The target was the surface-adhesin protein E-like domain-containing protein from Chitinivorax.

Target sequence: MKKYLFWLGLLAGVAQAAEWQALRLNDPNLHSIDQSRILIDGTVLTYWRKVVFSSPQVVRQGQAASGLFRERLDCTQHSLLTLNWVLFDRLGQPLDQSTGADKEATTIMPDSLADQLEVAMCRLIGQKRQPVTTSRPDTASPAQSPTVEPATPIENERKP

Starting binder sequence: DFDDKLQDIAMKLESVLEAARKLYRKSKNKEDKKAIEAFLDLAEEFQQKIFEYLLSDSDDPKEKEEFLKEIKKDYNEMSEAFEKLKKKIQ

Folding the sequences together gives this model.
Amino acid sequence: MKKYLFWLGLLAGVAQAAEWQALRLNDPNLHSIDQSRILIDGTVLTYWRKVVFSSPQVVRQGQAASGLFRERLDCTQHSLLTLNWVLFDRLGQPLDQSTGADKEATTIMPDSLADQLEVAMCRLIGQKRQPVTTSRPDTASPAQSPTVEPATPIENERKP
Amino acid sequence: DFDDKLQDIAMKLESVLEAARKLYRKSKNKEDKKAIEAFLDLAEEFQQKIFEYLLSDSDDPKEKEEFLKEIKKDYNEMSEAFEKLKKKIQ
Repeated sequence: MKKYLFWLGLLAGVAQAAEWQALRLNDPNLHSIDQSRILIDGTVLTYWRKVVFSSPQVVRQGQAASGLFRERLDCTQHSLLTLNWVLFDRLGQPLDQSTGADKEATTIMPDSLADQLEVAMCRLIGQKRQPVTTSRPDTASPAQSPTVEPATPIENERKP
Repeated sequence: DFDDKLQDIAMKLESVLEAARKLYRKSKNKEDKKAIEAFLDLAEEFQQKIFEYLLSDSDDPKEKEEFLKEIKKDYNEMSEAFEKLKKKIQ
């Protein structure tokens, strides 16, 4: 009993494990978003996107295997702004990180990768099936580092 | 449907990799760290296999089905290996 309370206390309760949902983008890298940390304000979304690089990205500090990007997407202005980012090595240790938000949003070009991202993400505004966006802090980093969770076997993917 | 299933496996694999990375960072024993790193090496080879397939231009439905079966089996074996590693280190 006390160990379970200890675990709950560390996690600050139930809600903050990341829920990575894959994004189907035409890109060699693996993209996903944390469904548990999407903030919707009108037609503007703020979320965390994880990128697993299909080839390590060589940077000054070493080789990055993945990155985590907090982004603000304006579905009306068709613009994308990077608010924060962190690059990680293969062991999940930070290699490099942003010191502040980008100074200006990038206009999303038709048929670009960002356009695909915009299409996928802006559909969430229309769904409005998850109204609990205002009570969560949106600045908390996803739980990429702090939790050791059991591996879940894939069962033939539950036959359809 | 194939792309959905392959992507789901890729996401579950990344979740296992992240769990292993956390275990590595928490571990204080050099031999445990070495064992975890060896597991990471194998899991990363498996992840690279998925990336290489995604970069290929295969459209053969039979090849896709066979690959998916292989990847599901590989994932389950790797997942079991990770669970054994966790018990051994714990």

All structures and outcomes described here were computed, and none was measured.

## Round 1: D41Q and K72R

D41Q replaced a helix 2 aspartate that formed a salt bridge with target Arg90, while K72R changed a helix 3 lysine with no lasting target contact. The variant was predicted to bind more weakly, so the starting design remained the parent sequence. Gln41 only grazed Arg90, and Arg72 stayed off the interface. Losing the charge pair was the likelier cause, although neither replacement was tested alone.

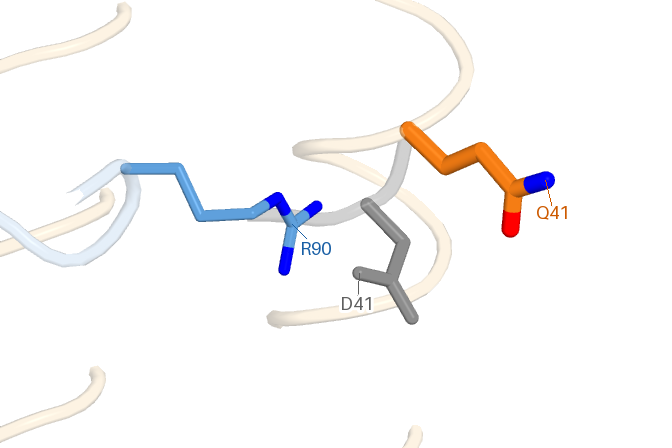
D41Q is shown near target Arg90, with the old side chain gray, the new one orange and the target residue blue. Here and below, any dashes link polar atoms that lie close in one sampled model; some don't hold up in repeat predictions, and the text doesn't count them.

## Round 2: S79A

S79A removed the hydroxyl from a helix 3 serine that did not consistently reach the target. Predicted binding was essentially unchanged, and the replacement was not kept. Ala79 rested against target Ala151, a small nonpolar contact that apparently added little.

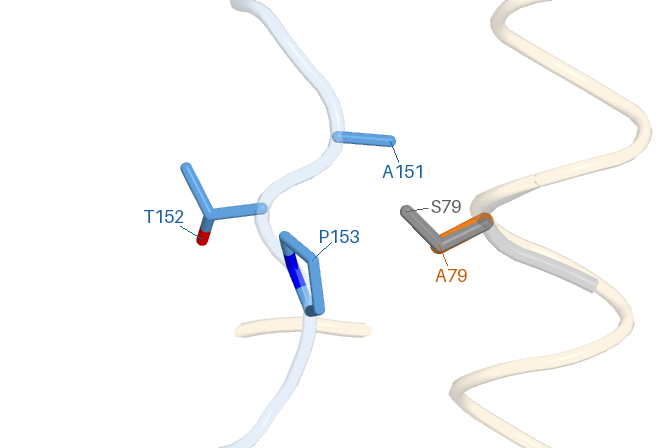
S79A is shown with target Ala151, Thr152 and Pro153.

## Round 3: M11V and F51Y

M11V shortened a helix 1 methionine lying against target Ala22, Leu30 and Ser32. F51Y added a hydroxyl to a helix 2 ring that covered target Leu30, Val52, Phe53 and Ser54. The pair gave a poorer predicted binder and was dropped. The binder moved, leaving Val11 against target Trp20 and Ala22, and Tyr51 against Leu30 alone. Reduced coverage of this largely nonpolar patch may have been responsible, through either replacement or both.

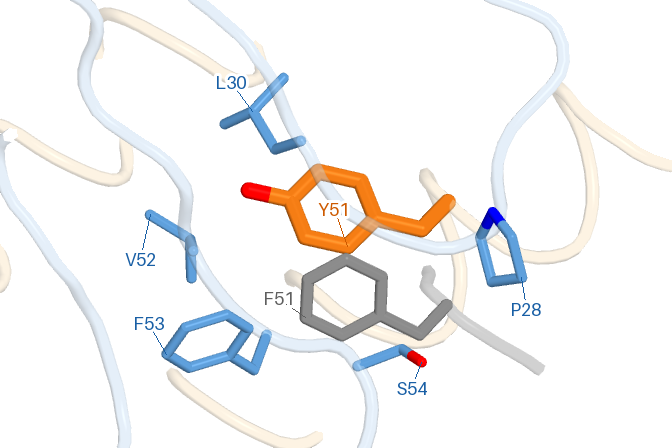
F51Y is shown with target Pro28, Leu30, Val52, Phe53 and Ser54.

## Round 4: F51L

F51L exchanged the same ring, over target Leu30 and Val52 to Ser54, for a smaller aliphatic group. By the model, the variant was less likely to bind, and the parent sequence stood. Leu51 retained only target Leu30 and Ser54, and binder Gln7 lost its contact with target Ala22. Leucine, though hydrophobic, seemed too small to span the patch.

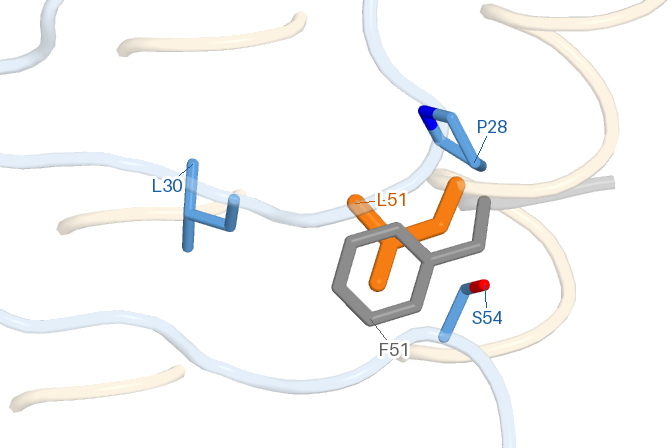
F51L is shown with target Pro28, Leu30 and Ser54, the old binder overlaid on the new pose.

## Round 5: L55K

L55K placed lysine at a helix 2 position where leucine had touched target Pro28. This design was predicted to bind more tightly and became the parent sequence. Lys55 kept the Pro28 contact and added a hydrogen bond to target Ser55. As the binder repositioned, its Met11 left target Ser32 and its Arg21 moved away from the like charge of target Lys50. Lysine probably suited this loop by offering both a hydrocarbon stem and a polar tip.

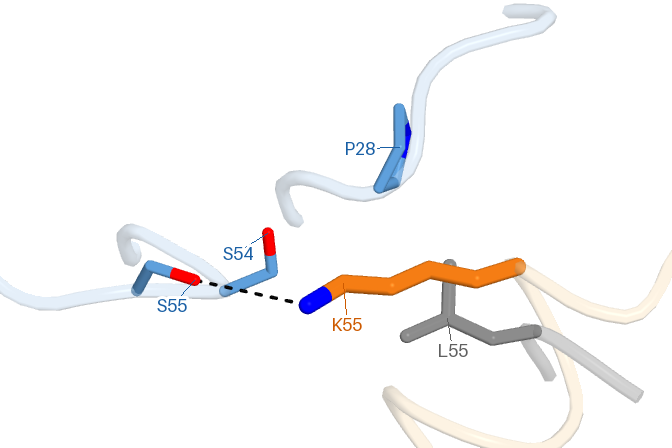
L55K is shown with target Pro28, Ser54 and Ser55.

## Round 6: F51L with Lys55 present

F51L was repeated in the new parent sequence, where Phe51 still met target Leu30, Val52, Phe53 and Ser54. The result was a much poorer predicted binder and was discarded. In an altered pose, Leu51 again missed Val52 and Phe53, strengthening the inference that this site favored the broad phenyl ring.

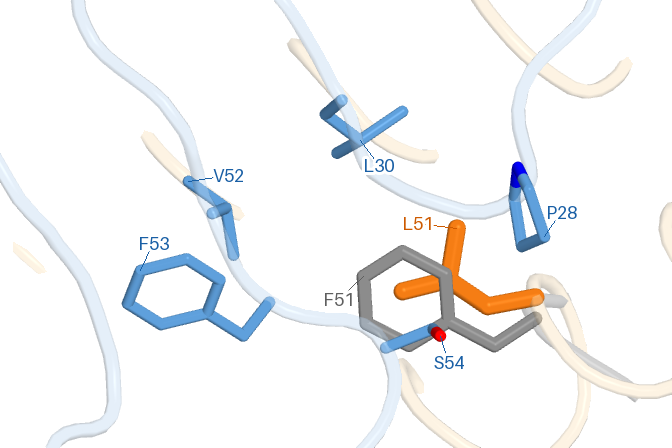
F51L is shown with target Pro28, Leu30, Val52, Phe53 and Ser54.

## Round 7: F82L

F82L altered a helix 3 phenylalanine outside the interface. The model rated the variant about as likely to bind as the parent sequence, which was retained. Leu82 also made no regular target contact. The binder shifted and lost a salt bridge between its Asp3 and target Arg24, suggesting that this pair was dispensable.

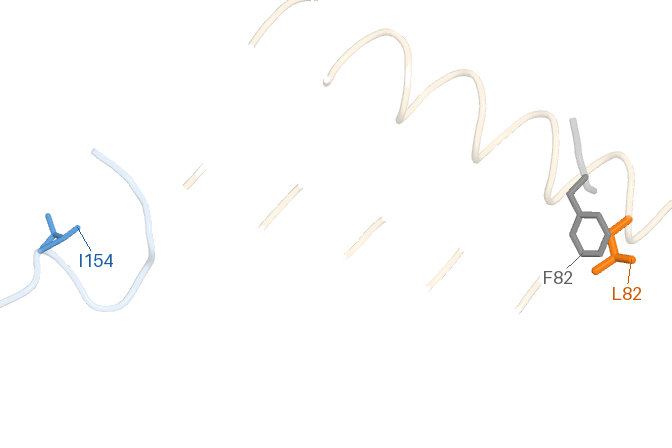
F82L is shown with target Ile154.

## Round 8: L40W and E80Q

L40W enlarged a helix 2 leucine that only brushed target Arg90 and Leu91, and E80Q neutralized a helix 3 glutamate with no persistent target partner. Predicted binding was weaker, and neither was kept. Trp40 lay against both target residues, while Gln80 stayed uninvolved. The binder moved, and its Asp8 took over from Asp3 in pairing with target Arg24. These contacts did not explain the decline.

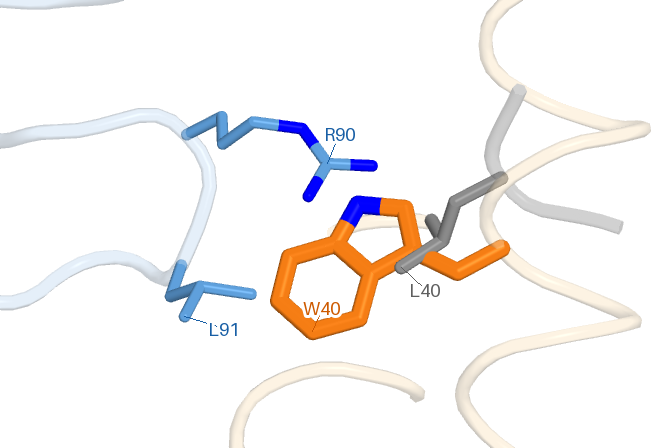
L40W is shown with target Arg90 and Leu91.

## Round 9: E44R and Y75R

E44R reversed the charge of a helix 2 glutamate that lay against target Arg90 in a salt bridge. Y75R changed a helix 3 residue outside the interface. The variant was a comparable predicted binder and was not carried forward. Arg44 hydrogen-bonded to the backbone of target Phe53, and Arg75 found no stable partner. Other contacts rearranged, including a new one between binder Glu37 and target Leu91, and such gains may have offset the lost bridge.

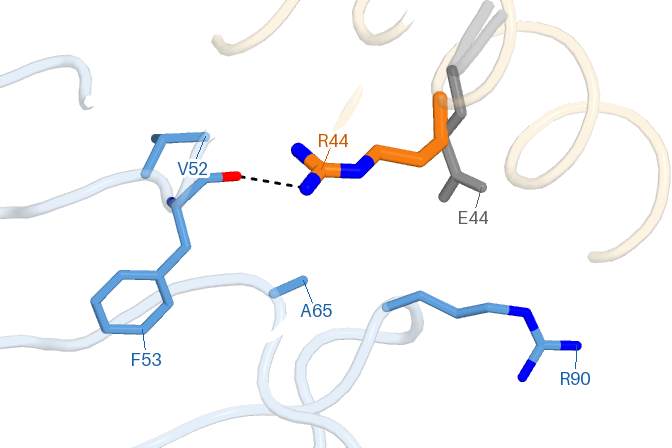
E44R is shown with target Val52, Phe53, Ala65 and Arg90.

## Round 10: E18Y

E18Y replaced a helix 1 glutamate in marginal contact with target Lys50 and Pro150. The design was predicted to bind far more weakly and was set aside. Tyr18 only skimmed Lys50. In the changed pose, binder Arg25 lost its hydrogen bond to the target Leu91 backbone, and binder Lys55 left target Pro28. The negative charge near Lys50 may have mattered more than its light contact suggested, or the bulky ring may have displaced the binder.

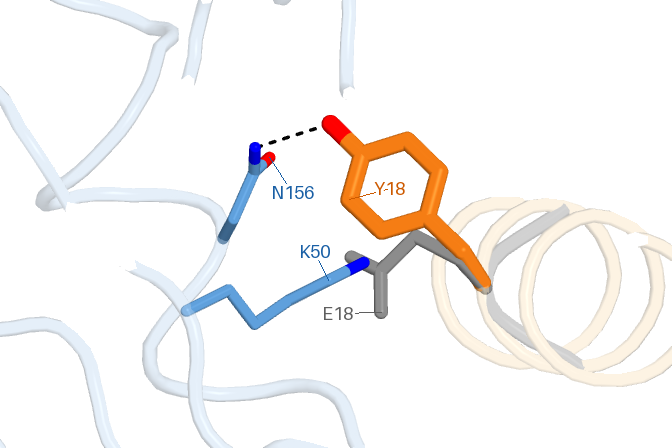
E18Y is shown with target Lys50 and Asn156, the old binder overlaid on the new pose.

## Round 11: R21Q

R21Q removed the charge of a helix 1 arginine that hydrogen-bonded to the target Arg90 backbone and leaned on target Leu91. Binding was less likely by the model, so Arg21 stayed. Gln21 preserved both interactions and added target Gly92. Despite further gains elsewhere, the repositioned binder lost its Glu37 salt bridge to Arg90 and its Lys55 contact with target Pro28. Those indirect losses possibly outweighed the additions.

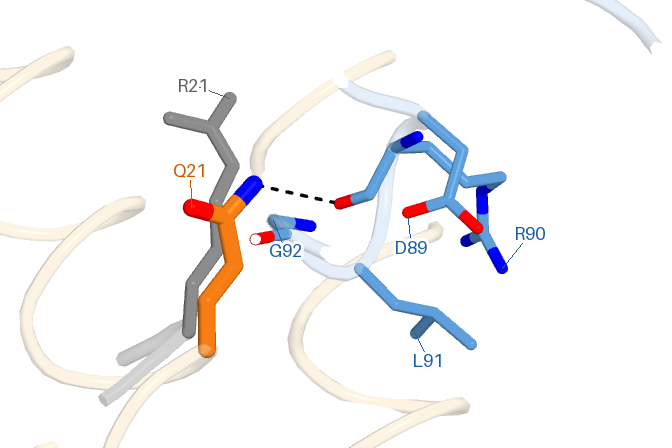
R21Q is shown with target Asp89, Arg90, Leu91 and Gly92.

## Round 12: E44Y

E44Y put an aromatic ring in place of the helix 2 glutamate paired with target Arg90. A better predicted binder resulted, and it became the parent sequence, now carrying L55K and E44Y. Tyr44 lay against target Ala65 as well as Arg90. Among the accompanying rearrangements, binder Asp8 replaced Asp3 opposite target Arg24, and binder Phe51 left target Phe53. Aromatic rings sit well against arginine, and this wider packing was plausibly worth more than the salt bridge.

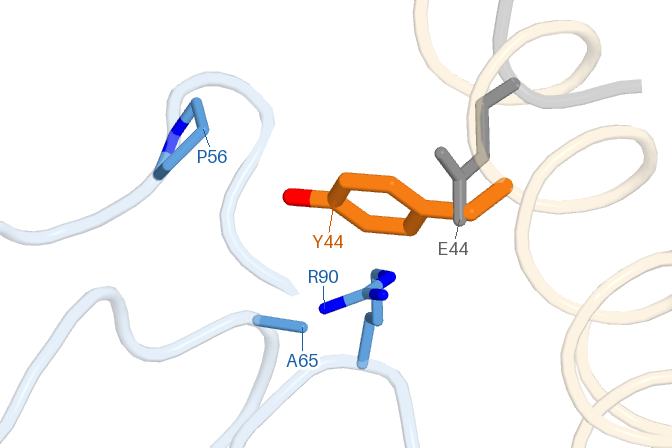
E44Y is shown with target Pro56, Ala65 and Arg90.

## Round 13: Q7T

Q7T shortened a helix 1 glutamine resting on target Leu30. The variant was predicted to bind about as tightly, and the parent sequence was kept. Thr7 made only glancing contact with target Arg24 and Leu30, and binder Asp4 came away from Arg24. The glutamine's packing therefore appeared to contribute little.

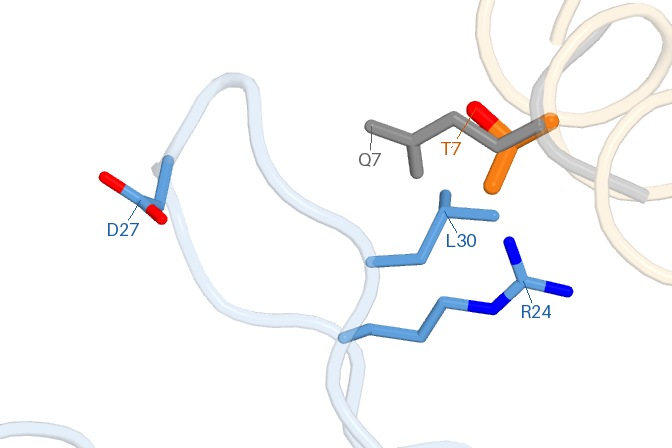
Q7T is shown with target Arg24, Asp27 and Leu30.

## Round 14: E14N and K55P

E14N replaced a helix 1 glutamate that lay across target Lys50 and Val52 and formed a salt bridge with the former. K55P removed the lysine that now hydrogen-bonded to target Ser55 and the Ser54 backbone. The model found this design far less likely to bind, and it was rejected. Asn14 scarcely reached either partner, Pro55 disengaged, and binder Glu18 also lost its bridge to Lys50. The missing polar interactions and proline's tendency to distort helices could each have contributed.

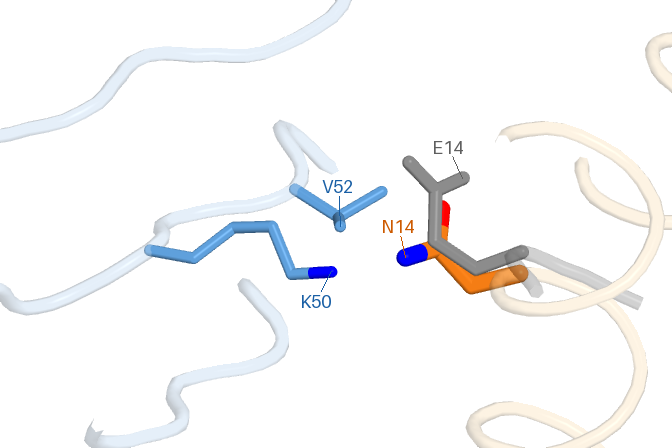
E14N is shown with target Lys50 and Val52.

## Round 15: Y44N

Y44N substituted a short amide for the ring spanning target Ala65 and Arg90. Predicted binding weakened sharply, so Tyr44 was retained. Asn44 held no consistent target contact, although binder Phe51 regained target Phe53. Unlike glutamate, arginine and tyrosine, asparagine was probably too short to reach the target from this position.

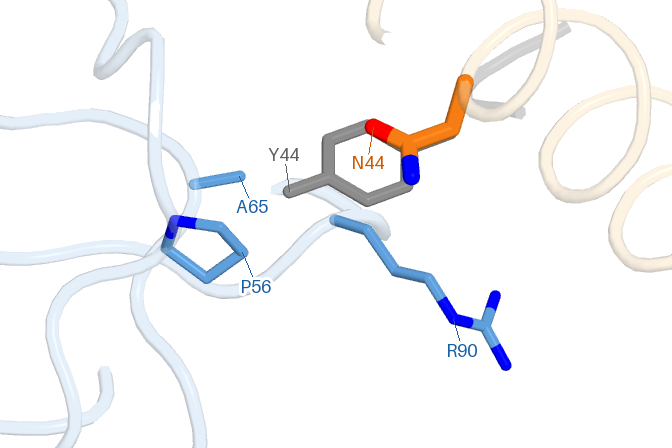
Y44N is shown with target Pro56, Ala65 and Arg90.

## Round 16: A19P and K55L

A19P introduced proline at a helix 1 site outside the interface, while K55L restored leucine in place of the lysine bonded to target Ser54 and Ser55. The combination was a poorer predicted binder and was not adopted. Pro19 stayed clear of the target, Leu55 returned to target Pro28 without the hydrogen bonds, and binder Glu14 lost its packing against target Lys50. The result agreed with round 5, but strain from a mid-helix proline may also have played a part.

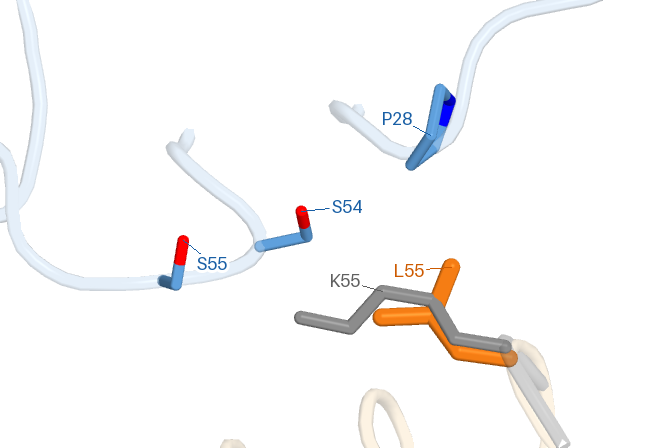
K55L is shown with target Pro28, Ser54 and Ser55.

## Round 17: F2L and M11Y

F2L changed a residue at the start of helix 1 that lacked a regular target contact, and M11Y replaced the methionine on target Ala22 and Leu30. The variant was predicted to bind more tightly, and both replacements were kept. Leu2 remained off the interface. Tyr11 touched target Ala22, Arg24, Leu30 and His31 and hydrogen-bonded to the target backbone at Leu23 and His31, while binder Glu18 settled against target Lys50. Tyrosine's combination of packing and hydrogen bonding was the likelier source of the gain, though it was never tested without F2L.

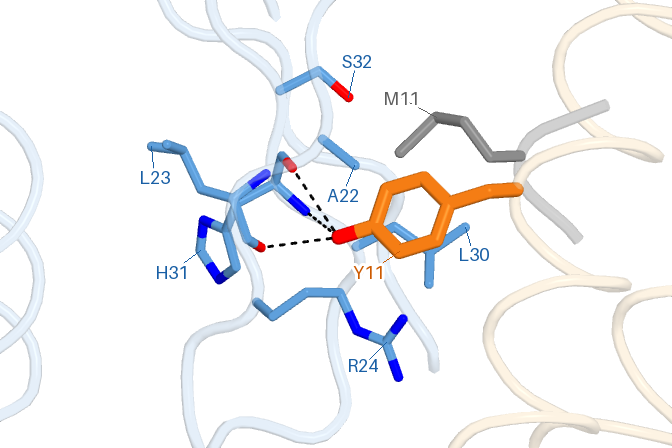
M11Y is shown with target Ala22, Leu23, Arg24, Leu30, His31 and Ser32.

## Final design and target preferences

The best design came from round 17 and carried F2L, M11Y, E44Y and L55K. It was a far better predicted binder than the starting design, and its interface was modelled with confidence.

Final binder sequence: DLDDKLQDIAYKLESVLEAARKLYRKSKNKEDKKAIEAFLDLAYEFQQKIFEYLKSDSDDPKEKEEFLKEIKKDYNEMSEAFEKLKKKIQ

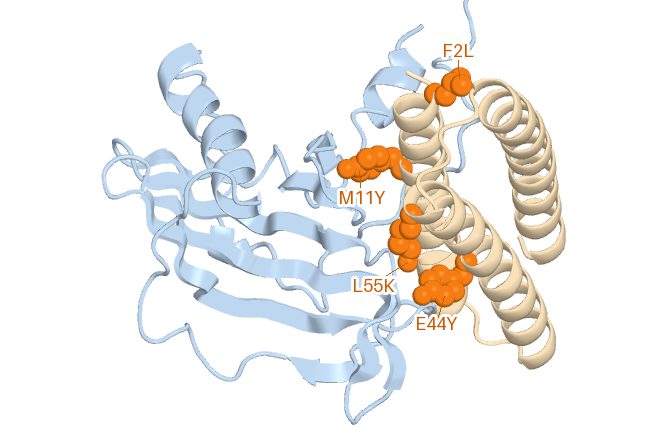
The final complex is shown with the target pale blue, the binder pale orange and the side chains that differ from the start as orange spheres.

The predictions favored an interface carried by binder helices 1 and 2, with aromatic residues at three sites. Phe51 covered target Leu30, Val52 and Ser54, and Tyr44 spanned target Ala65 and Arg90. Tyr11, supported only by a paired replacement, combined packing around target Leu30 with backbone hydrogen bonds.

Around these rings, the favored designs matched the target's positive charges with acidic side chains: binder Glu14 and Glu18 faced target Lys50, binder Glu37 and Asp41 faced target Arg90, and binder Asp8 faced target Arg24. Long basic side chains suited two target loops, with binder Lys55 preferred over leucine beside target Ser54 and Ser55, and binder Arg21 over glutamine beside target Arg90 to Gly92.

The predictions argued against leucine at binder position 51, asparagine at 44 and tyrosine at 18. Less certainly, because the replacements came in pairs, they also disfavored neutralizing Glu14 or Asp41, introducing Val11, Trp40 or Tyr51, and placing proline in the interface helices. No variant with a helix 3 replacement improved predicted binding.